Client: The target is sulfur carrier protein ThiS from a Nitrospinota bacterium: MKIMVNGEKKMIADGATIKKMLGEIFKSETGHMAVAVNLNFVPRSEYEAFALKEGDDVEVVSPQAGG

The starting antibody Fv is: VH: QVQLQESGPGLVKPSETLSLTCTVSGGSVFGIGYLLGWIRQPPGKGLEWIGSIFPTLSTHYNPSLKSRVTISVDTSKNQFSLKMNSMTAADTAVYYCARRDYDDSYSPGRAQGPYFAYWGQGTLVTVSS VL: QSALTQPPSVSGAPGQRVAISCTGSSANIGADQEVHWYQQLPRTAPKLLIYGNSNRPSGVPDRFSGSQSGTSASLVITGLQPEDEADYFCQSYDTSLKALVFGTGTKVTVL

In silico complex, binder last:
Amino acid sequence: MKIMVNGEKKMIADGATIKKMLGEIFKSETGHMAVAVNLNFVPRSEYEAFALKEGDDVEVVSPQAGG
Amino acid sequence: QVQLQESGPGLVKPSETLSLTCTVSGGSVFGIGYLLGWIRQPPGKGLEWIGSIFPTLSTHYNPSLKSRVTISVDTSKNQFSLKMNSMTAADTAVYYCARRDYDDSYSPGRAQGPYFAYWGQGTLVTVSS
Amino acid sequence: QSALTQPPSVSGAPGQRVAISCTGSSANIGADQEVHWYQQLPRTAPKLLIYGNSNRPSGVPDRFSGSQSGTSASLVITGLQPEDEADYFCQSYDTSLKALVFGTGTKVTVL
């Protein structure tokens, strides 16, 4: 399925969760990230269960860029 | 305490570009859980979301305005900005900058909806020939 | 047509209870999108009043409460005070428009 991640089109497995998407695209799933889906931030405790859908707009914010 | 303050011209001619800046004090414009936004309110009317920008610099705009709007961040000045092209009388409004802070402890179990905790005082922009 | 509709006005005497509805659709409130509420006193910026359907930020009196059911939400003010005379806006996300949407606004008048 196709989603947007930080403004770029990405192809991921159908029904992939946020956790699976993070592992595939960012090679890390550390507790320092914040993830929003369609402008809605998702609590980290839900990453394993949150299934992404076709056309979802995902924003991944990481502190590694700042520090 | 974080404060937001809009600045820019109060009067814009039809067809010209509006340029507004929001200065953040008492905190950083840049932060992991921040969503920075511009909202407007025509005199005596309701609120309209213009657009928002994430710390990744990814922008999201109201589809009705998307073709005319650019939001950007200048971290060196601790500011973010709105440009809106092709202004008309219908764009006369009070313009607010605002910031949403994400708090992972606020509501376990569900995605947190985007809300704005901090608002600027607003600046009136009149579009007049 | 607005994605979130509110009554244009409600009124009550001091000490009374008023309720403000926010009527949405299956594309916003009915799609598990949370509702937030803002108070706008005359000639001031909006102030966050309720977030995540029912949570009060620090400093907001407990006589303000929010709830959500189905495709609608409600803001309730108990013990109405003269300083509660303001405009009130609900806000959510609309999955069809892919936009943040505000309600049409409700003026509360204290008699």

Consultant: The structures and binding outcomes here are all computed, with no measurements behind them.

Client: Numbering each chain sequentially, with H: and L: marking the antibody chains and target residues unprefixed, what do H:Ser58 to Thr and H:Ser105 to Tyr do?

Consultant: The pair is predicted to boost binding, and this mutant becomes the parent sequence. In CDR-H2, threonine keeps the hydrogen bond to target Glu59 and adds packing against it. In CDR-H3, tyrosine reaches His32, where serine has no lasting contact. Either substitution could outweigh the loss of the H:His60 bond to Asp57.

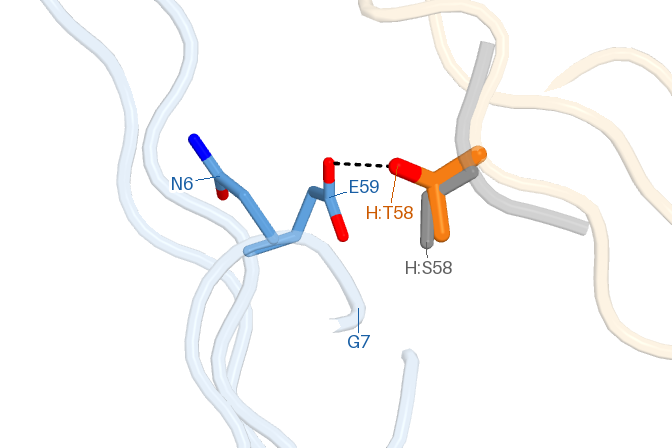
H:Ser58 to Thr beside Asn6, Gly7 and Glu59, with the old side chain gray, the new orange and target residues blue. Only one of the repeated predictions is pictured each time, with dashes for its possible hydrogen bonds; the text follows the consensus of the predictions, so the two can differ.

Client: What about H:Tyr102 to Leu?

Consultant: That is predicted to diminish binding. This CDR-H3 tyrosine rests against target Phe41 and hydrogen-bonds to the Val42 backbone. Leucine, lacking both ring and hydroxyl, keeps neither contact.

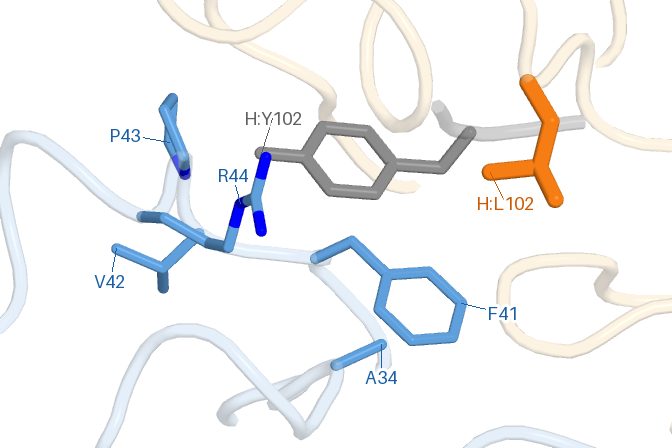
H:Tyr102 to Leu near target Phe41 and Val42.

Client: And H:Tyr34 to Leu with H:Leu35 to Val?

Consultant: Together they are predicted to diminish binding. In CDR-H1, H:Leu34 loses tyrosine's faint touch on Phe41, while H:Val35 packs against that ring, which the original leucine only grazes. CDR-H2 also gains hydrogen bonds, so the contacts don't explain the decline.

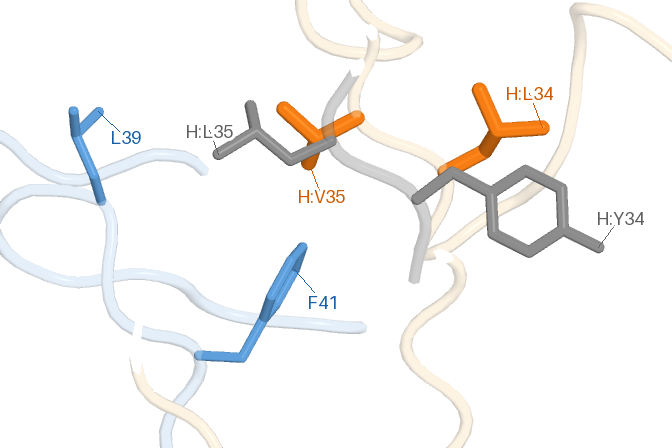
H:Tyr34 to Leu and H:Leu35 to Val near target Leu39 and Phe41.

Client: How does H:Tyr105 to Pro fare?

Consultant: Proline is predicted to diminish binding. The His32 packing goes, and neighboring H:Asp104 loses its Pro43 contact and its bond to the Arg44 backbone. Proline's constrained backbone may bend the loop unfavorably.

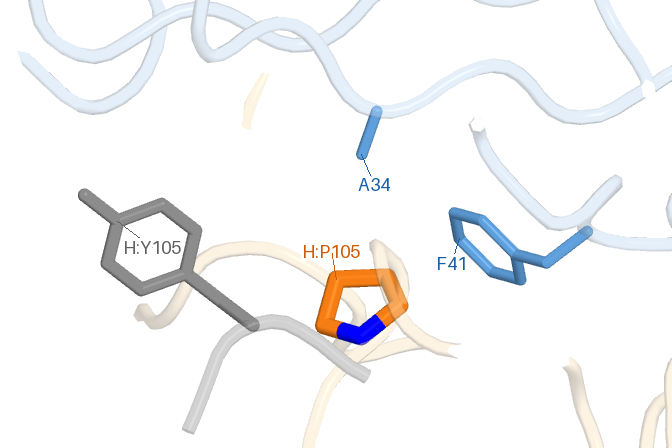
H:Tyr105 to Pro with target Ala34 and Phe41, the old binder overlaid on the new pose.

Client: What of H:Phe30 to Leu plus H:Ala117 to Asp?

Consultant: This mutant is predicted to boost binding, so both substitutions join the parent sequence. Leucine in CDR-H1 brushes Gly66, whereas phenylalanine has no stable partner. Neither residue at H:117 in CDR-H3 engages the target, leaving the gain unexplained.

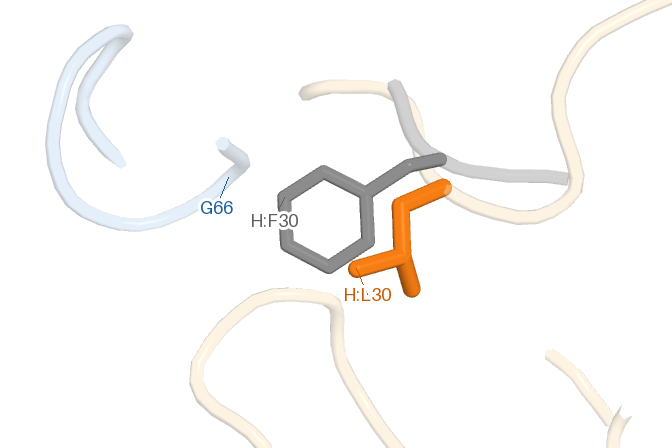
H:Phe30 to Leu beside target Gly66.

Client: And H:Thr56 to Ser with H:Ala111 to Tyr?

Consultant: The combination is predicted to diminish binding. Serine in CDR-H2 retains the Glu59 hydrogen bond but gives up packing against Glu59 and Val61. In CDR-H3, tyrosine loses alanine's light contacts around Phe41 and Pro43.

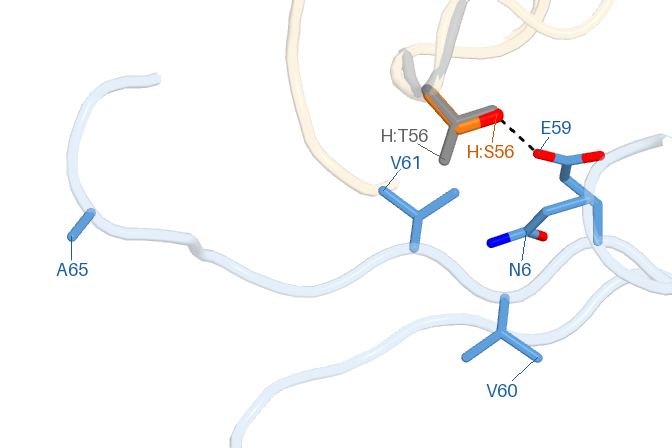
H:Thr56 to Ser near target Glu59 and Val61.

Client: What does H:Thr56 to Ser do alone?

Consultant: By itself, it is also predicted to diminish binding. Again the hydrogen bond survives and the packing disappears, suggesting that threonine's methyl group contributes something a hydroxyl cannot supply.

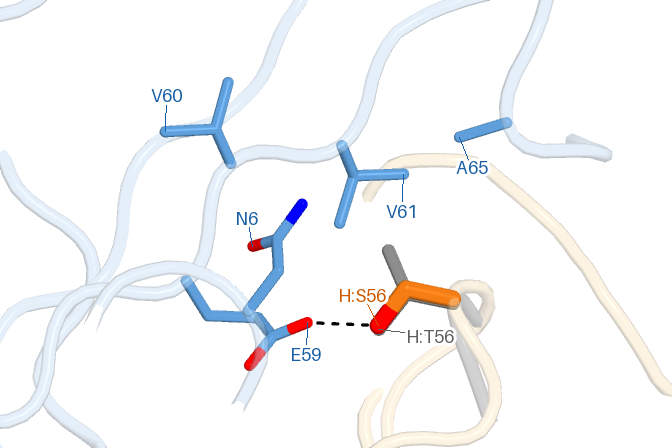
H:Thr56 to Ser with target Asn6, Glu59 and Val61.

Client: How about H:Ile32 to Gln?

Consultant: Glutamine is predicted to boost binding and is carried forward. It preserves this CDR-H1 position's packing against Ala34, Val61, Ser62 and Pro63, though not Met33, and adds hydrogen bonds to Arg44 and the backbones of His32 and Val61. Its amide probably satisfies polar groups that isoleucine cannot.

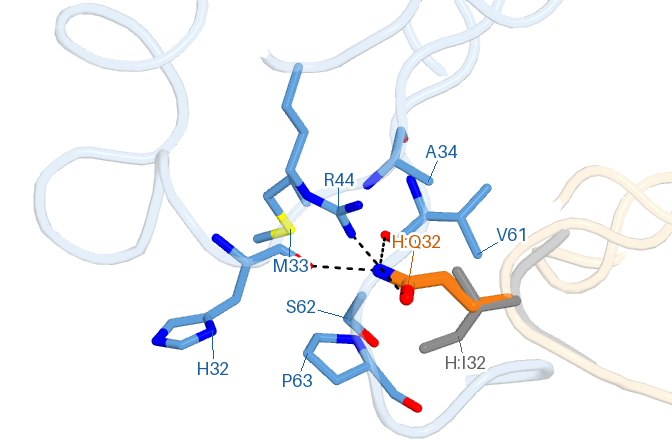
H:Ile32 to Gln among target His32, Ala34, Arg44 and Val61.

Client: What happens with H:Leu30 to Tyr and H:Pro55 to Ser?

Consultant: They are predicted to diminish binding sharply. Proline in CDR-H2 sits against Val61 and Ala65, whereas serine only skims Val61, and tyrosine loses leucine's glancing contacts with Ala65 and Gly66. The antibody shifts, and H:Gln32 loses its bonds to the target backbone. Proline may hold this region in place, but either substitution could be responsible.

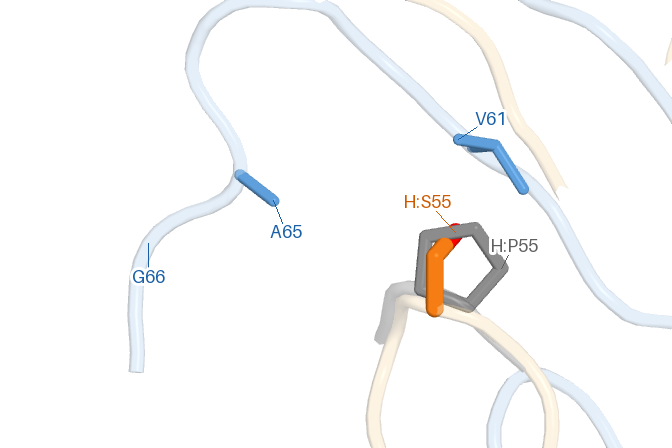
H:Pro55 to Ser near target Val61, Ala65 and Gly66.

Client: And H:Tyr102 to Arg?

Consultant: Arginine is predicted to diminish binding greatly. It trades the Phe41 and Val42 contacts for a faint touch on Ala34, and H:Asp104 loses its hold on Arg44, salt bridge included. Beyond removing the ring, it may disturb that pairing with its positive charge.

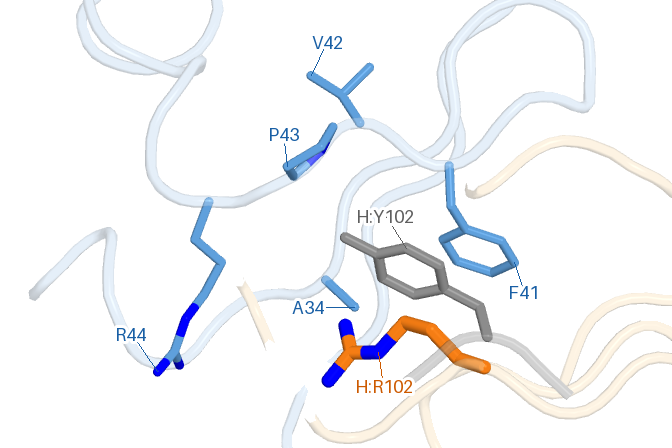
H:Tyr102 to Arg near target Ala34, Phe41 and Arg44.

Client: What about H:Thr56 to His with L:Lys98 to His?

Consultant: These are predicted to diminish binding by a wide margin. H:His56 hydrogen-bonds to Asn6 as well as Glu59 but leaves Val61. In CDR-L3, histidine loses lysine's bond to the Gly55 backbone. The new polar contact apparently cannot offset the losses.

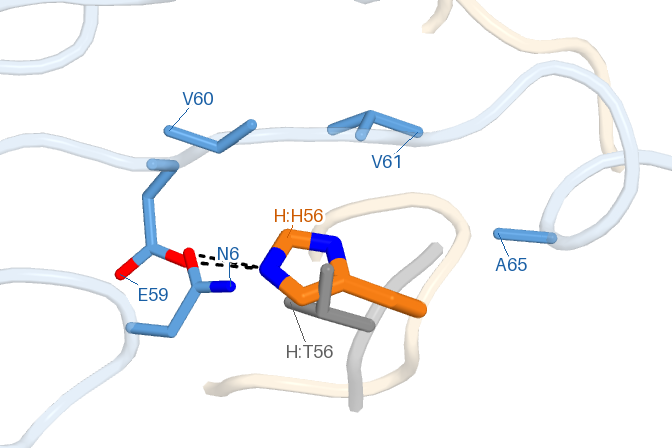
H:Thr56 to His beside target Asn6, Glu59 and Val61.

Client: And H:Pro55 to Glu with H:Tyr102 to Gly?

Consultant: This pair is predicted to diminish binding severely. Glutamate still meets Val61 but not Ala65, and glycine has no side chain to offer Phe41 or Val42. The binding geometry moves and the H:Gln32 bonds to the target backbone break, as in the other mutant lacking this proline.

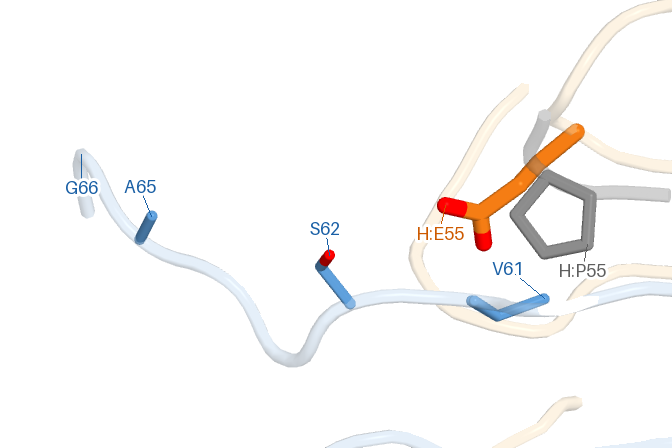
H:Pro55 to Glu near target Val61 and Ala65.

Client: How does H:His60 to Tyr do?

Consultant: It is predicted to boost binding and enters the parent sequence. This CDR-H2 position keeps its packing against Leu39 and Asp57, and now both packs against and hydrogen-bonds to Glu59. The longer reach plausibly explains the gain. Nearby, H:Thr56 moves its packing from Glu59 to Asn6.

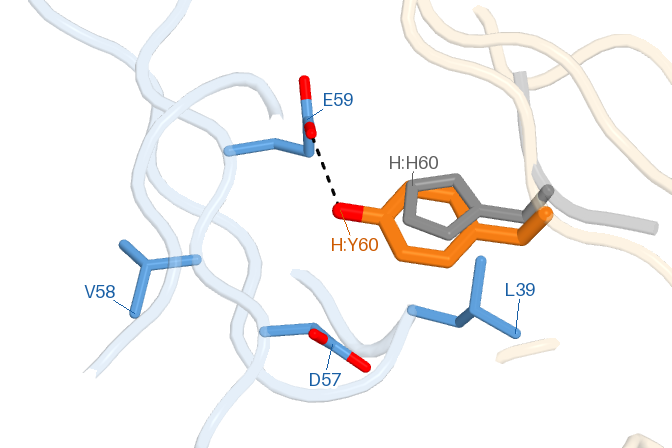
H:His60 to Tyr beside target Leu39, Asp57 and Glu59.

Client: What of H:Phe54 to His and H:Tyr105 to Glu?

Consultant: The mutant is predicted to diminish binding substantially. Phenylalanine in CDR-H2 lies against Ala36, Leu39, Phe41 and Glu59. Histidine bonds to the Leu39 backbone but packs only against Phe41, and H:Tyr102 loses its Val42 bond. Neither residue at H:105 holds the target in this background, so lost hydrophobic packing is the likelier cause, though it isn't isolated.

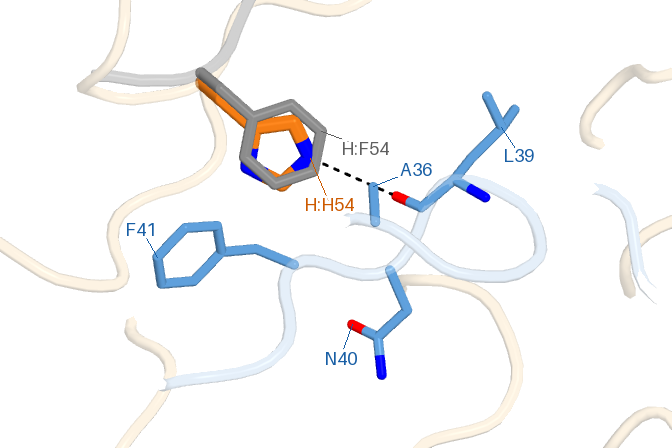
H:Phe54 to His with target Ala36, Leu39 and Phe41, the old binder overlaid on the new pose.

Client: And H:Thr56 to Ser with L:Lys98 to Thr?

Consultant: Jointly they are predicted to diminish binding steeply. Serine keeps the Glu59 bond but loses the Asn6 packing. Replacing lysine removes its Gly55 bond and the salt bridge it now makes with Asp57. The drop exceeds that for serine alone, which implicates the lysine, although the parent sequence has since changed.

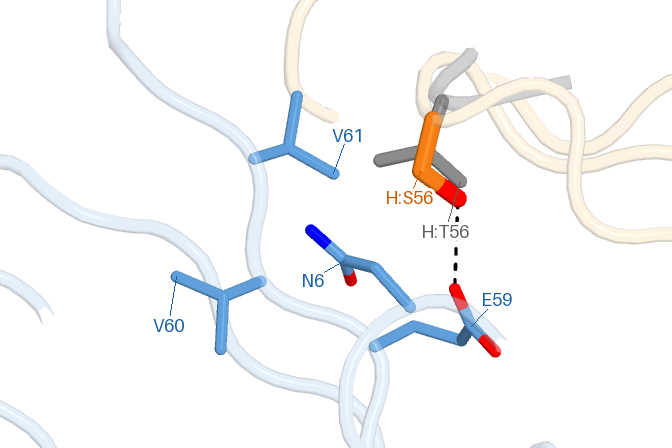
H:Thr56 to Ser near target Asn6 and Glu59.

Client: What does H:Pro114 to Ser do?

Consultant: It is predicted to leave binding about the same, so proline stays. Serine keeps this CDR-H3 position against Leu39 and adds hydrogen bonds involving Asn40 and the Leu39 backbone. Those may merely repay the cost of taking polar groups out of water.

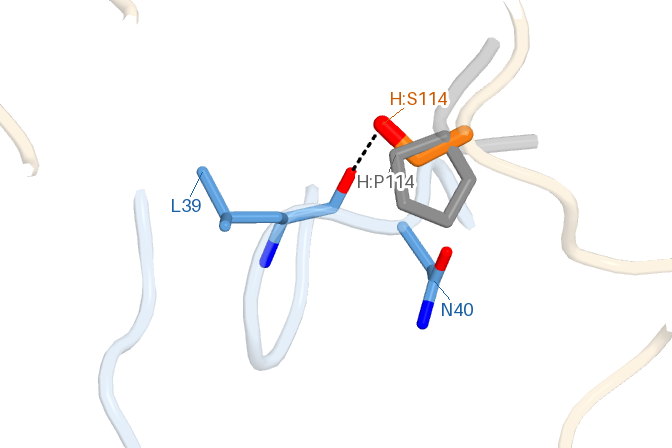
H:Pro114 to Ser beside target Leu39 and Asn40.

Client: How about H:Leu35 to Trp with H:Thr56 to Tyr?

Consultant: That pairing is predicted to diminish binding drastically. In the parent sequence, leucine grazes Leu39 and Phe41, while threonine engages Asn6 and Glu59. The mutant cannot be placed reliably on the target, so crowding by the larger rings is only a guess.

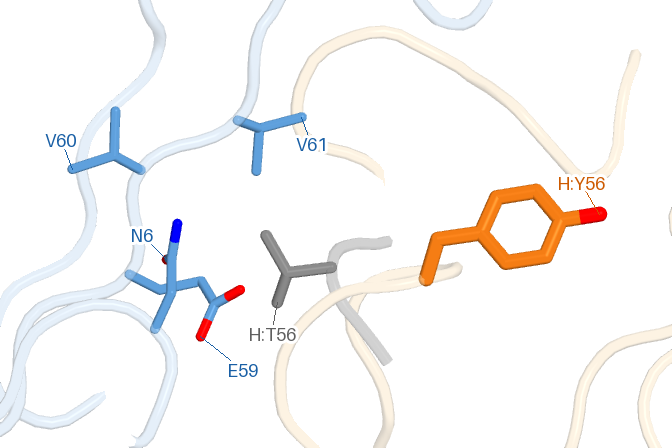
H:Thr56 to Tyr with target Asn6, Glu59 and Val61.

Client: And H:Leu30 to Tyr with H:Asp104 to Asn?

Consultant: They are predicted to diminish binding markedly. Asparagine still lies against Arg44 but loses aspartate's salt bridge, backbone hydrogen bond and Pro43 packing. Tyrosine brushes Gln64, where leucine now has no persistent contact. The missing charge is a plausible cause, but H:Tyr30 also appears in another large decline.

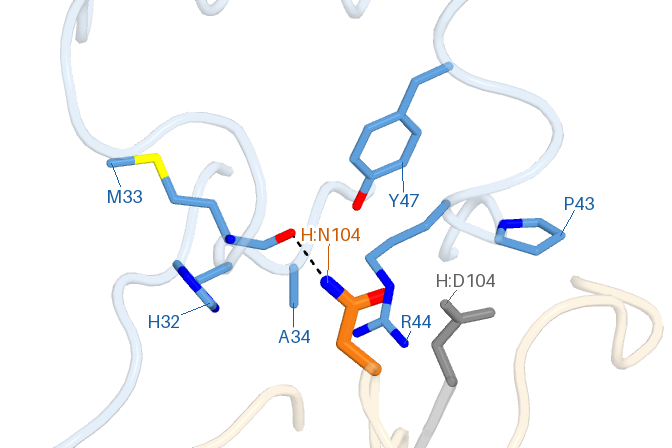
H:Asp104 to Asn near target Pro43 and Arg44.

Client: Which design comes out best?

Consultant: The one carrying H:Phe30 to Leu, H:Ile32 to Gln, H:Ser58 to Thr, H:His60 to Tyr, H:Ser105 to Tyr and H:Ala117 to Asp, which is predicted to bind far better than the start: VH: QVQLQESGPGLVKPSETLSLTCTVSGGSVLGQGYLLGWIRQPPGKGLEWIGSIFPTLTTYYNPSLKSRVTISVDTSKNQFSLKMNSMTAADTAVYYCARRDYDDYYSPGRAQGPYFDYWGQGTLVTVSS VL: QSALTQPPSVSGAPGQRVAISCTGSSANIGADQEVHWYQQLPRTAPKLLIYGNSNRPSGVPDRFSGSQSGTSASLVITGLQPEDEADYFCQSYDTSLKALVFGTGTKVTVL

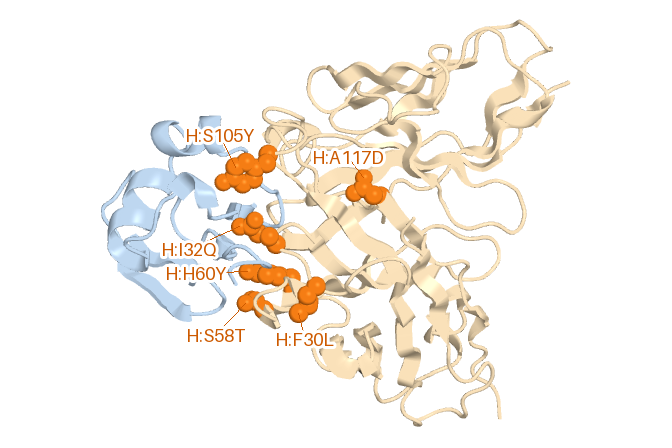
The final complex, with the target pale blue, the binder pale orange and substituted side chains as orange spheres.

Client: So what does this target want from a binder?

Consultant: The predictions favor hydrophobic cover for target Leu39 and Phe41, using aromatic rings at H:54 and H:102, supported by H:Trp49, H:Pro114, L:Tyr93 and L:Leu100. Around Glu59, they favor side chains that both pack and hydrogen-bond: threonine at H:56, tyrosine at H:60 and, less certainly, threonine at H:58. H:Gln32 does similar double duty near Val61, which H:Pro55 also covers. Complementary charges appear worth keeping, with H:Asp104 facing Arg44 and L:Lys98 facing Asp57.

They disfavor leucine or arginine at H:102, serine at H:56 and proline at H:105. Paired substitutions also caution against bulky rings at H:56, tyrosine at H:30 and polar replacements for H:Phe54 or H:Pro55. Added hydrogen bonds are expected to help most when the existing packing largely survives.